The binder covered a largely helical surface of a four helix bundle protein from Aquirufa antheringensis, where hydrophobic side chains lay among polar and positively charged ones.

Target sequence: MMTENPALTKSFDFSLKMVSLCRKLIYEDKEFVLGKQLLRCSTSNGANLEEAIGGFSRNDFKYKISIAYKEARETHYWIRLLMRSKILSGEEGCSALKDLEELLKILTATLKTLNKERF

Starting minibinder, 94 residues: SDDDDDDRRRRLRRAMRIANRAARELKANPGLSRAERRRVIEEAMDRALAEGISDQVMVFFLSAYLSGGDDDDDDELNLAIIRAVYQERARRRQ

Here is the predicted structure of the unmutated complex.
């Protein structure tokens, strides 16, 4: 358990929230297509962070963080879409966006540092 | 092996504690000069490197502890200094 690292803890907790939310979308609301898309990208963010930290990627820590960032951005898009289409409630959507935006702050700060110009 | 994985996990936990301590020192002391903040960050990165944890991973750990703040002005200053320290260290590795 990564209790002392707020990014990994936040990422895993967000994934848990999204699994619960997406199961409702898929099985209760019968939104199979968008629900599955959201489930994939929202949990992929955390999985890529775990891979980056776990040290099994030999090539590029930055690359794995970049993937986690892209998945988080895609998740942000789907949540907003589902809220605007009234498939996801405003309360659940805003709660998810708040947590996701905290993760995006961390990922943005990290990539901003790692993406400096080089020769 | 299981022993190698356990050792890596222990080193990561130590590096996370190093980053957390550095972040707490920075947050607890908003009056620190840029030079003092730089020394806190450089020392944290040096200690983590001694554990085999790269500067890139420490950038992520430090950014995580500092980005969740309720004092956005200090967070931006600390993040800017992390960027400067990382860039200088990366340049020296060339």
């Amino acid at each position: 358990m990564m209790t002392e690292n707020p990014a990994l803890t936040k990422s895993f907790d967000f994934s848990l929230k999204m699994v619960s939310l997406c199961r409702k979308l898929i099985y209760e609301d019968k939104e199979f297509v968008l629900g599955k898309q959201l489930l994939r990208c929202s949990t992929s963010n955390g999985a890529n962070l775990e891979e980056a930290i776990g040290g099994f990627s030999r090539n590029d820590f930055k690359y794995k963080i970049s993937i986690a960032y892209k998945e988080a951005r895609e998740t942000h898009y789907w949540i907003r879409l589902l809220m605007r289409s009234k498939i996801l409630s405003g309360e659940e959507g805003c709660s998810a966006l708040k947590d996701l935006e905290e993760l995006l702050k961390i990922l943005t700060a990290t990539l901003k540092t790692l993406n400096k110009e080089r020769f | 092996s299981d022993d190698d994985d356990d050792d890596r996990r222990r080193r990561l936990r130590r590096a996370m504690r190093i980053a957390n301590r550095a972040a707490r020192e920075l947050k607890a002391n908003p009056g620190l000069s840029r030079a003092e903040r730089r020394r806190v960050i450089e020392e944290a990165m040096d200690r983590a490197l001694a554990e085999g944890i790269s500067d890139q991973v420490m950038v992520f750990f430090l950014s995580a502890y500092l980005s969740g703040g309720d004092d956005d002005d200090d967070d931006e200053l600390n993040l800017a200094i992390i960027r400067a320290v990382y860039q200088e260290r990366a340049r020296r590795r060339q």

The binder's third helix lay against target Ala7, Leu49, Ile53, Phe61, Ile106, Thr110 and Leu114. Its first helix reached the region around target Gly54, and its fourth ran along target Ala109 to Lys116. All structures were computed, and every effect described reflects a prediction of interface quality rather than a measurement.

The first step, Asp70Gly, was predicted to be neutral. This binder loop position made no lasting contact with the target as either residue, and the loss of some packing by binder Phe60 and Ala64 had no evident cost. The starting design remained the template, the best design so far and the basis for the next swap.

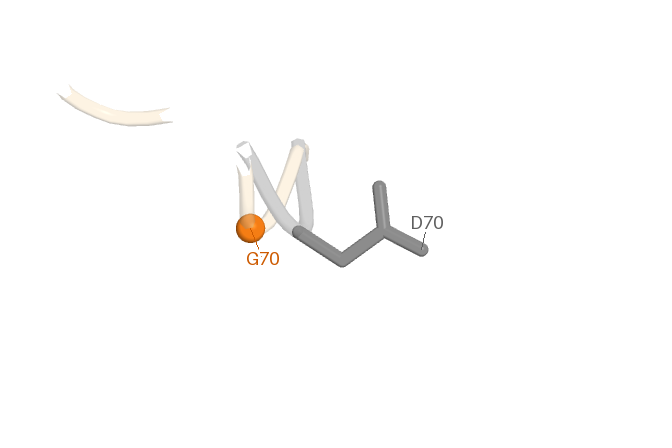
Asp70Gly is shown with the old side chain gray and the new residue orange; target residues, otherwise blue, are too distant to appear. In every panel, a dashed line is a polar contact in that particular model; the text follows the consensus of the predictions, so the two can differ.

Gln56Asp and Gln87Arg together ranked higher and became the template. In the third helix, Asp56 kept the glutamine's contacts with target Phe61 and Leu114 and added the oppositely charged target Arg58. In the fourth, Arg87 traded packing against target Lys116 for hydrogen bonds to the backbone of target Lys112 and Asn115. Either swap could have supplied the gain.

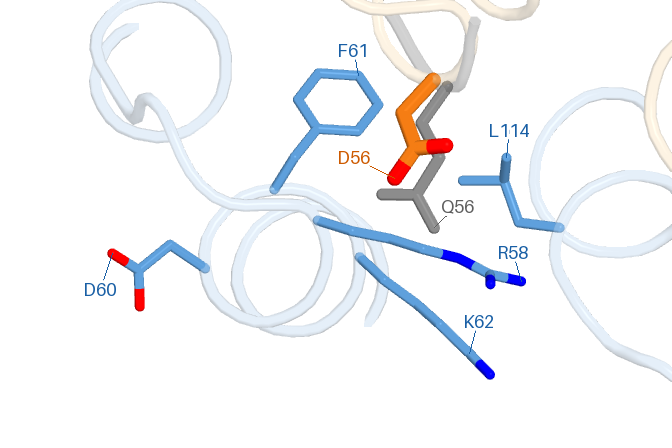
Gln56Asp is shown with target Arg58, Phe61 and Leu114.

Phe60Ile, in the third helix, was predicted to be strongly deleterious. The phenylalanine had touched target Ala7, Leu8, Leu49, Ile53, Phe61, Ile106 and Thr110; of these, isoleucine reached only Ala7, Ile53 and Thr110. Binder Leu12, Asp56 and Val57 also lost contacts. The shorter, branched side chain probably could not fill the space the ring had occupied.

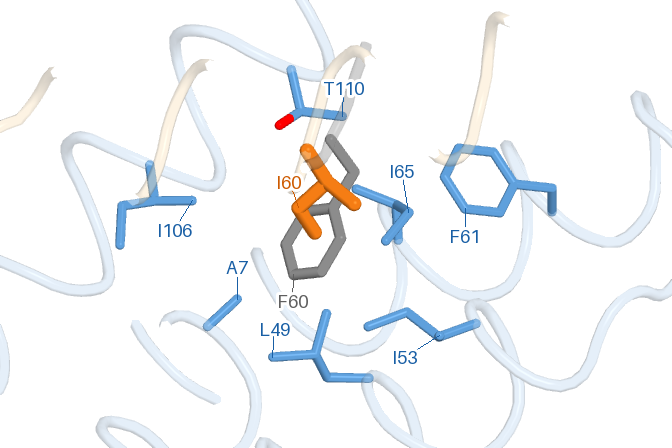
Phe60Ile is shown among target Ala7, Leu49, Ile53, Phe61, Ile106 and Thr110.

The next step combined Arg8Asp, Arg17Gly and Ala64Val, and ranked far lower. In the template's first helix, Arg8 had only grazed target Gly54 and Arg17 had no stable partner, while Ala64 in the third sat against target Ala7 and Ile106. The variant could not be placed reliably on the target. Crowding by valine or helix weakening by glycine was plausible, but neither was isolated.

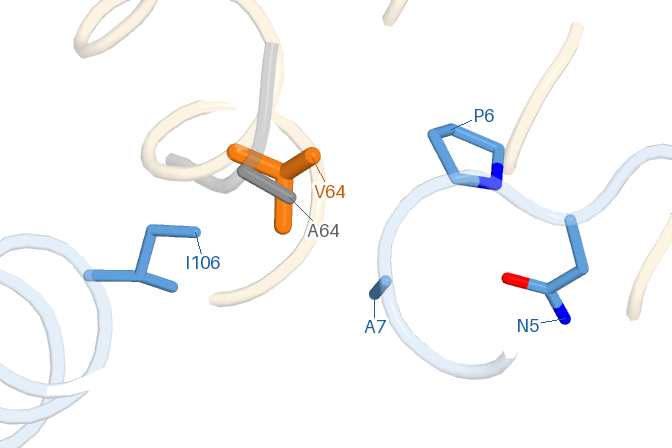
Ala64Val is shown beside target Asn5, Pro6, Ala7 and Ile106.

With Leu12Ile, Arg17Gln and Asp56Asn, the design was predicted to bind more weakly. Binder residue 12 still met target Ile53, and residue 17 stayed clear of the interface. Asn56 kept target Phe61 but lost target Arg58 and Leu114, and packing thinned elsewhere along the third helix. Those losses may have mattered, although the swaps could not be separated.

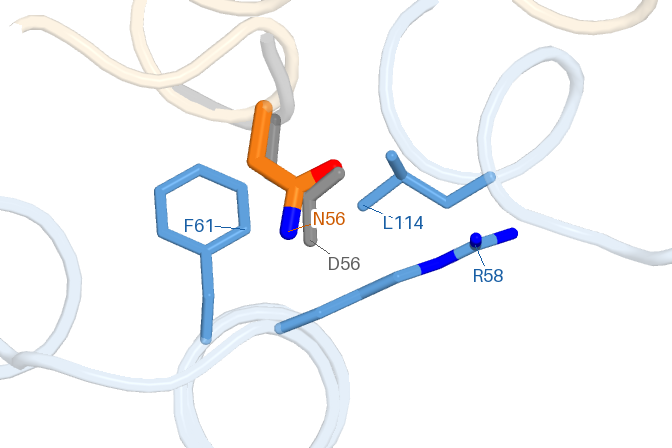
Asp56Asn is shown with target Arg58, Phe61 and Leu114.

Ala48Gly left the ranking about level and was not kept. Neither residue engaged the target from this site in the second helix. Binder Arg87 lost its hydrogen bond to target Asn115, suggesting that this bond was dispensable.

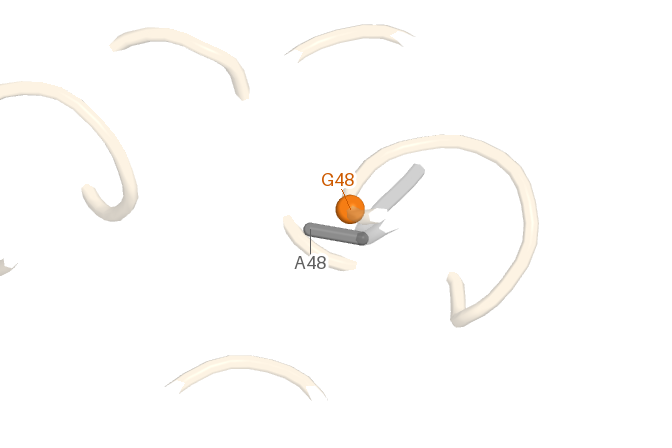
Ala48Gly is shown with no target residue near enough to draw.

Pairing Phe60Tyr with Arg83Thr ranked lower. Tyr60 gained a hydrogen bond to the backbone of target Ala7 but lost target Leu8 and Phe61, and the binder shifted. In the fourth helix, Arg83 had lain against target Lys112 and Thr113; threonine kept only the latter, adding a hydrogen bond to it. The new polar bonds apparently did not repay the lost packing.

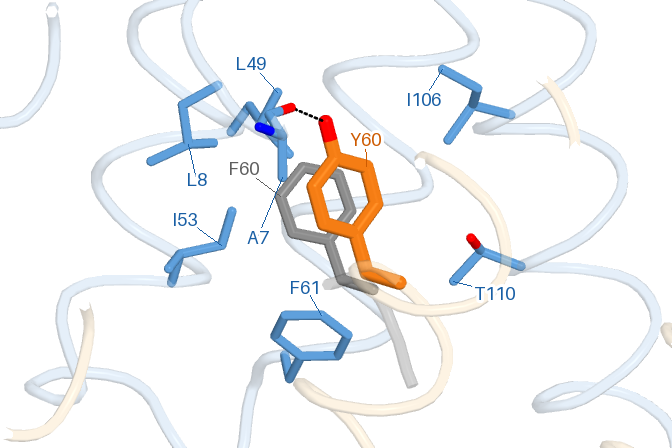
Phe60Tyr is shown among target Ala7, Leu8, Leu49, Ile53 and Phe61.

Arg83Tyr alone was predicted to be deleterious. It removed a positive charge close to target Lys112, but also the packing against that lysine, leaving only target Thr113. Binder Arg87 lost both its hydrogen bonds to the target backbone. The long, flexible Arg83 therefore seemed to contribute more through fit than it cost in repulsion.

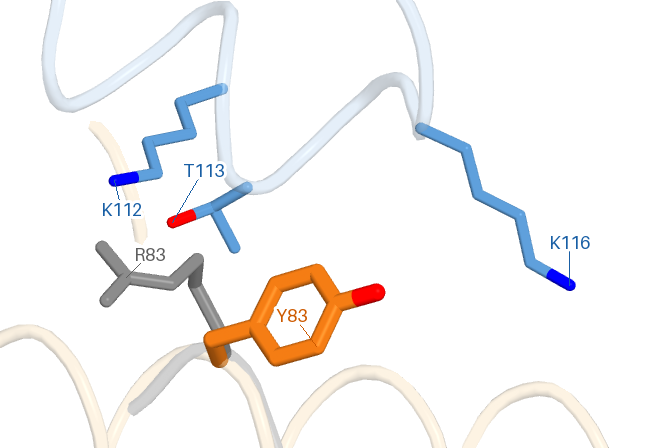
Arg83Tyr is shown beside target Lys112, Thr113 and Lys116.

Ser67Ile, in the third helix, was predicted to be beneficial and was carried forward. Serine had touched only target Ile106 in the template, whereas isoleucine also lay against target Lys105. Binder Tyr65 gained contact with target Asn5, while binder Ala64 lost target Ala7. The larger nonpolar side chain probably suited both the target isoleucine and the lysine's hydrocarbon stem.

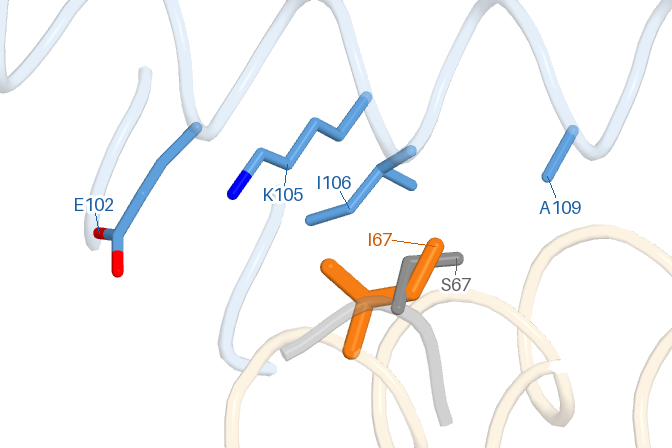
Ser67Ile is shown with target Glu102, Lys105, Ile106 and Ala109.

Ile67Asn with Arg83Asn ranked far lower than this new template. Asn67 kept target Ile106 but lost target Lys105, and Asn83 kept target Thr113 but lost target Lys112. At both sites a short polar side chain gave up packing against a lysine, a likely source of the combined penalty.

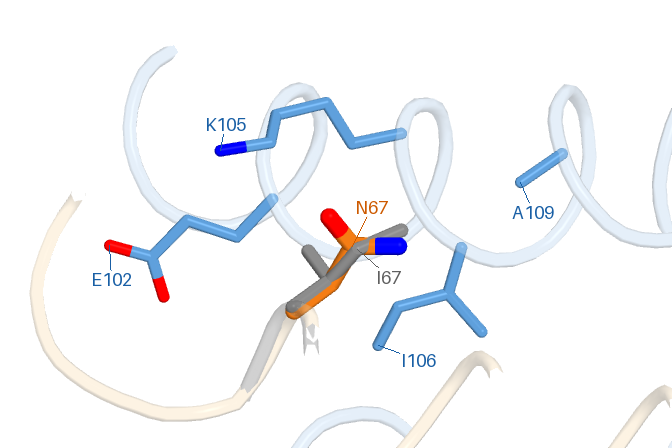
Ile67Asn is shown with target Glu102, Lys105, Ile106 and Ala109.

Asp56Glu, Ala64His and Tyr86Asn were together predicted to be strongly deleterious. The original residues had contacted target Phe61 and Leu114, target Ile106, and target Thr113 and Leu114, respectively. No dependable arrangement of the new complex emerged, so contacts could not explain the result. Histidine may have been too bulky, or asparagine too small to replace the ring.

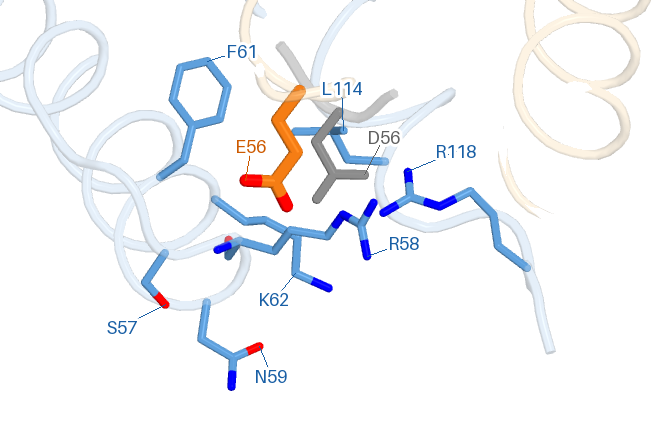
Asp56Glu is shown near target Arg58, Phe61, Lys62 and Leu114.

The design carrying Asp56Leu was predicted to bind much more weakly. Leucine touched target Phe61 and Leu114, as aspartate had, but binder Val59 lost target Thr110 and Leu114, and binder Leu79 lost target Ala109. A branched nonpolar group here may have disturbed the seating of the third and fourth helices.

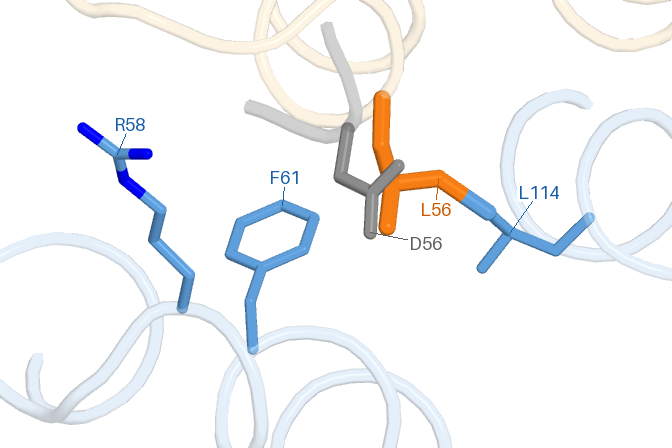
Asp56Leu is shown with target Arg58, Phe61 and Leu114.

A step combining Leu12Asn, Arg83Trp and Arg87Ser ranked lower. Asn12 replaced packing against target Ile53 with a hydrogen bond to its backbone. Trp83 left target Lys112 and spread over target Thr113 and Lys116 to Phe119, bonding to the backbone there. Ser87 lost the arginine's hydrogen bonds and only brushed target Lys116. The tryptophan's wider reach seemingly did not offset these losses.

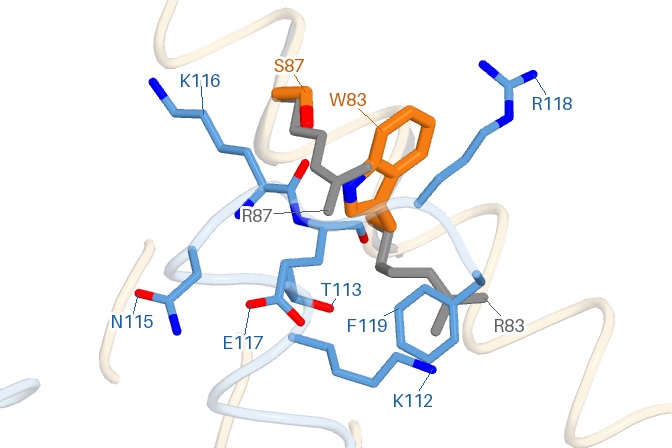
Arg83Trp and Arg87Ser are shown with target Lys112, Thr113 and Asn115 to Phe119.

Asp4Ser, Ala64Ser and Asp70Gly together ranked higher, and all entered the template. Binder positions 4, in the first helix, and 70 had no persistent target contact before or after. Ser64 kept the alanine's packing against target Ile106 and added a hydrogen bond to target Asn5. That bond, made with little extra bulk, was a plausible explanation, but removing two negative charges could also have contributed.

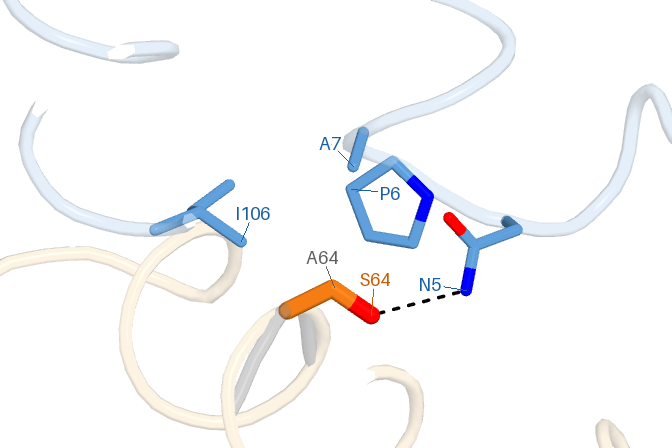
Ala64Ser is shown beside target Asn5, Pro6, Ala7 and Ile106.

Asp56Gln, restoring the starting residue, was predicted to be neutral, and the template kept aspartate. Both side chains rested against target Phe61 and Leu114. A negative charge thus appeared unnecessary here, hinting that Arg87 had mattered more in the earlier paired gain, although the template had since changed.

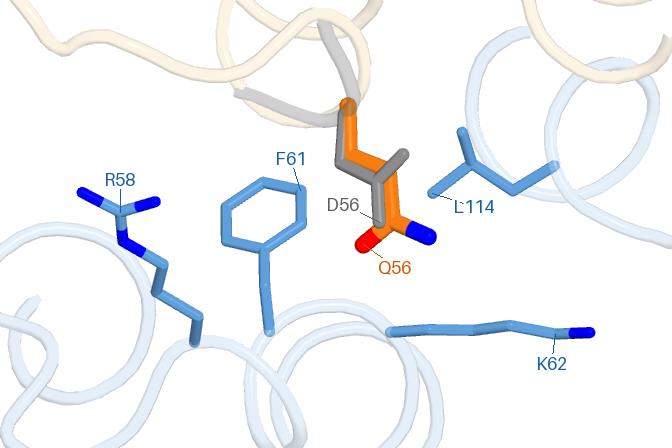
Asp56Gln is shown with target Arg58, Phe61, Lys62 and Leu114.

Phe60Gln ranked far lower. Glutamine formed a hydrogen bond to target Asn5 but lost the ring's contacts with target Ala7, Leu49 and Ile106. Binder Ser64 lost its own bond to that asparagine, and binder Leu12 parted from target Ile53. A polar amide was probably a poor match for this mostly nonpolar pocket.

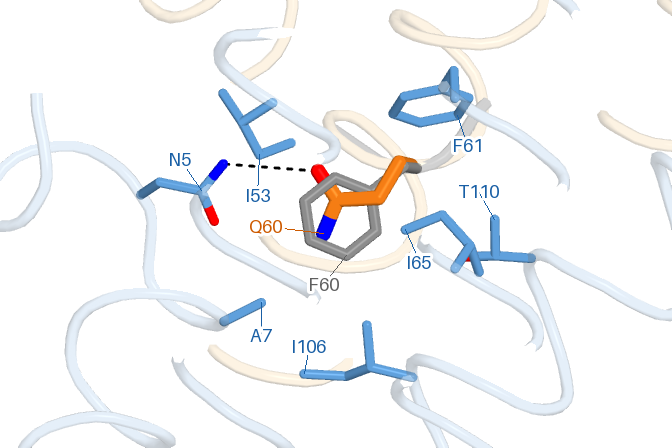
Phe60Gln is shown among target Asn5, Ala7, Ile53, Phe61, Ile106 and Thr110.

The best design overall carried Asp4Ser, Gln56Asp, Ala64Ser, Ser67Ile, Asp70Gly and Gln87Arg. It ranked far higher than the start, and its interface was predicted with confidence.

Final sequence: SDDSDDDRRRRLRRAMRIANRAARELKANPGLSRAERRRVIEEAMDRALAEGISDDVMVFFLSSYLIGGGDDDDDELNLAIIRAVYRERARRRQ

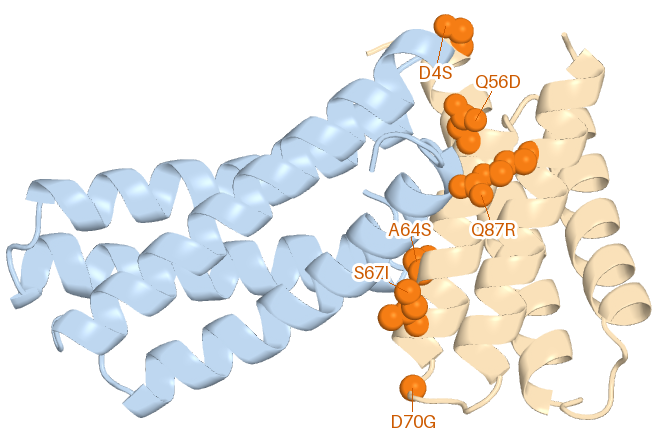
The final complex is shown with the target pale blue, the binder pale orange and the side chains that differ from the start as orange spheres.

For this target, the predictions favored phenylalanine at binder position 60, spanning the pocket formed by target Ala7, Leu49, Ile53, Phe61, Ile106 and Thr110, with binder Leu12, Val57, Val59 and Tyr86 extending the packing. They preferred nonpolar isoleucine at binder position 67, against target Lys105 and Ile106, and accepted either aspartate or glutamine at 56. Arginines at binder positions 83 and 87 suited the side chain and backbone of target Lys112, respectively, and a small serine at 64 suited target Asn5, although the evidence for 64 and 87 came only from combined swaps.

The predictions disfavored smaller or more polar replacements for binder Phe60, leucine at 56, tyrosine at 83 and, less certainly, bulk at 64. Designs that gained hydrogen bonds while giving up packing in the central pocket ranked lower.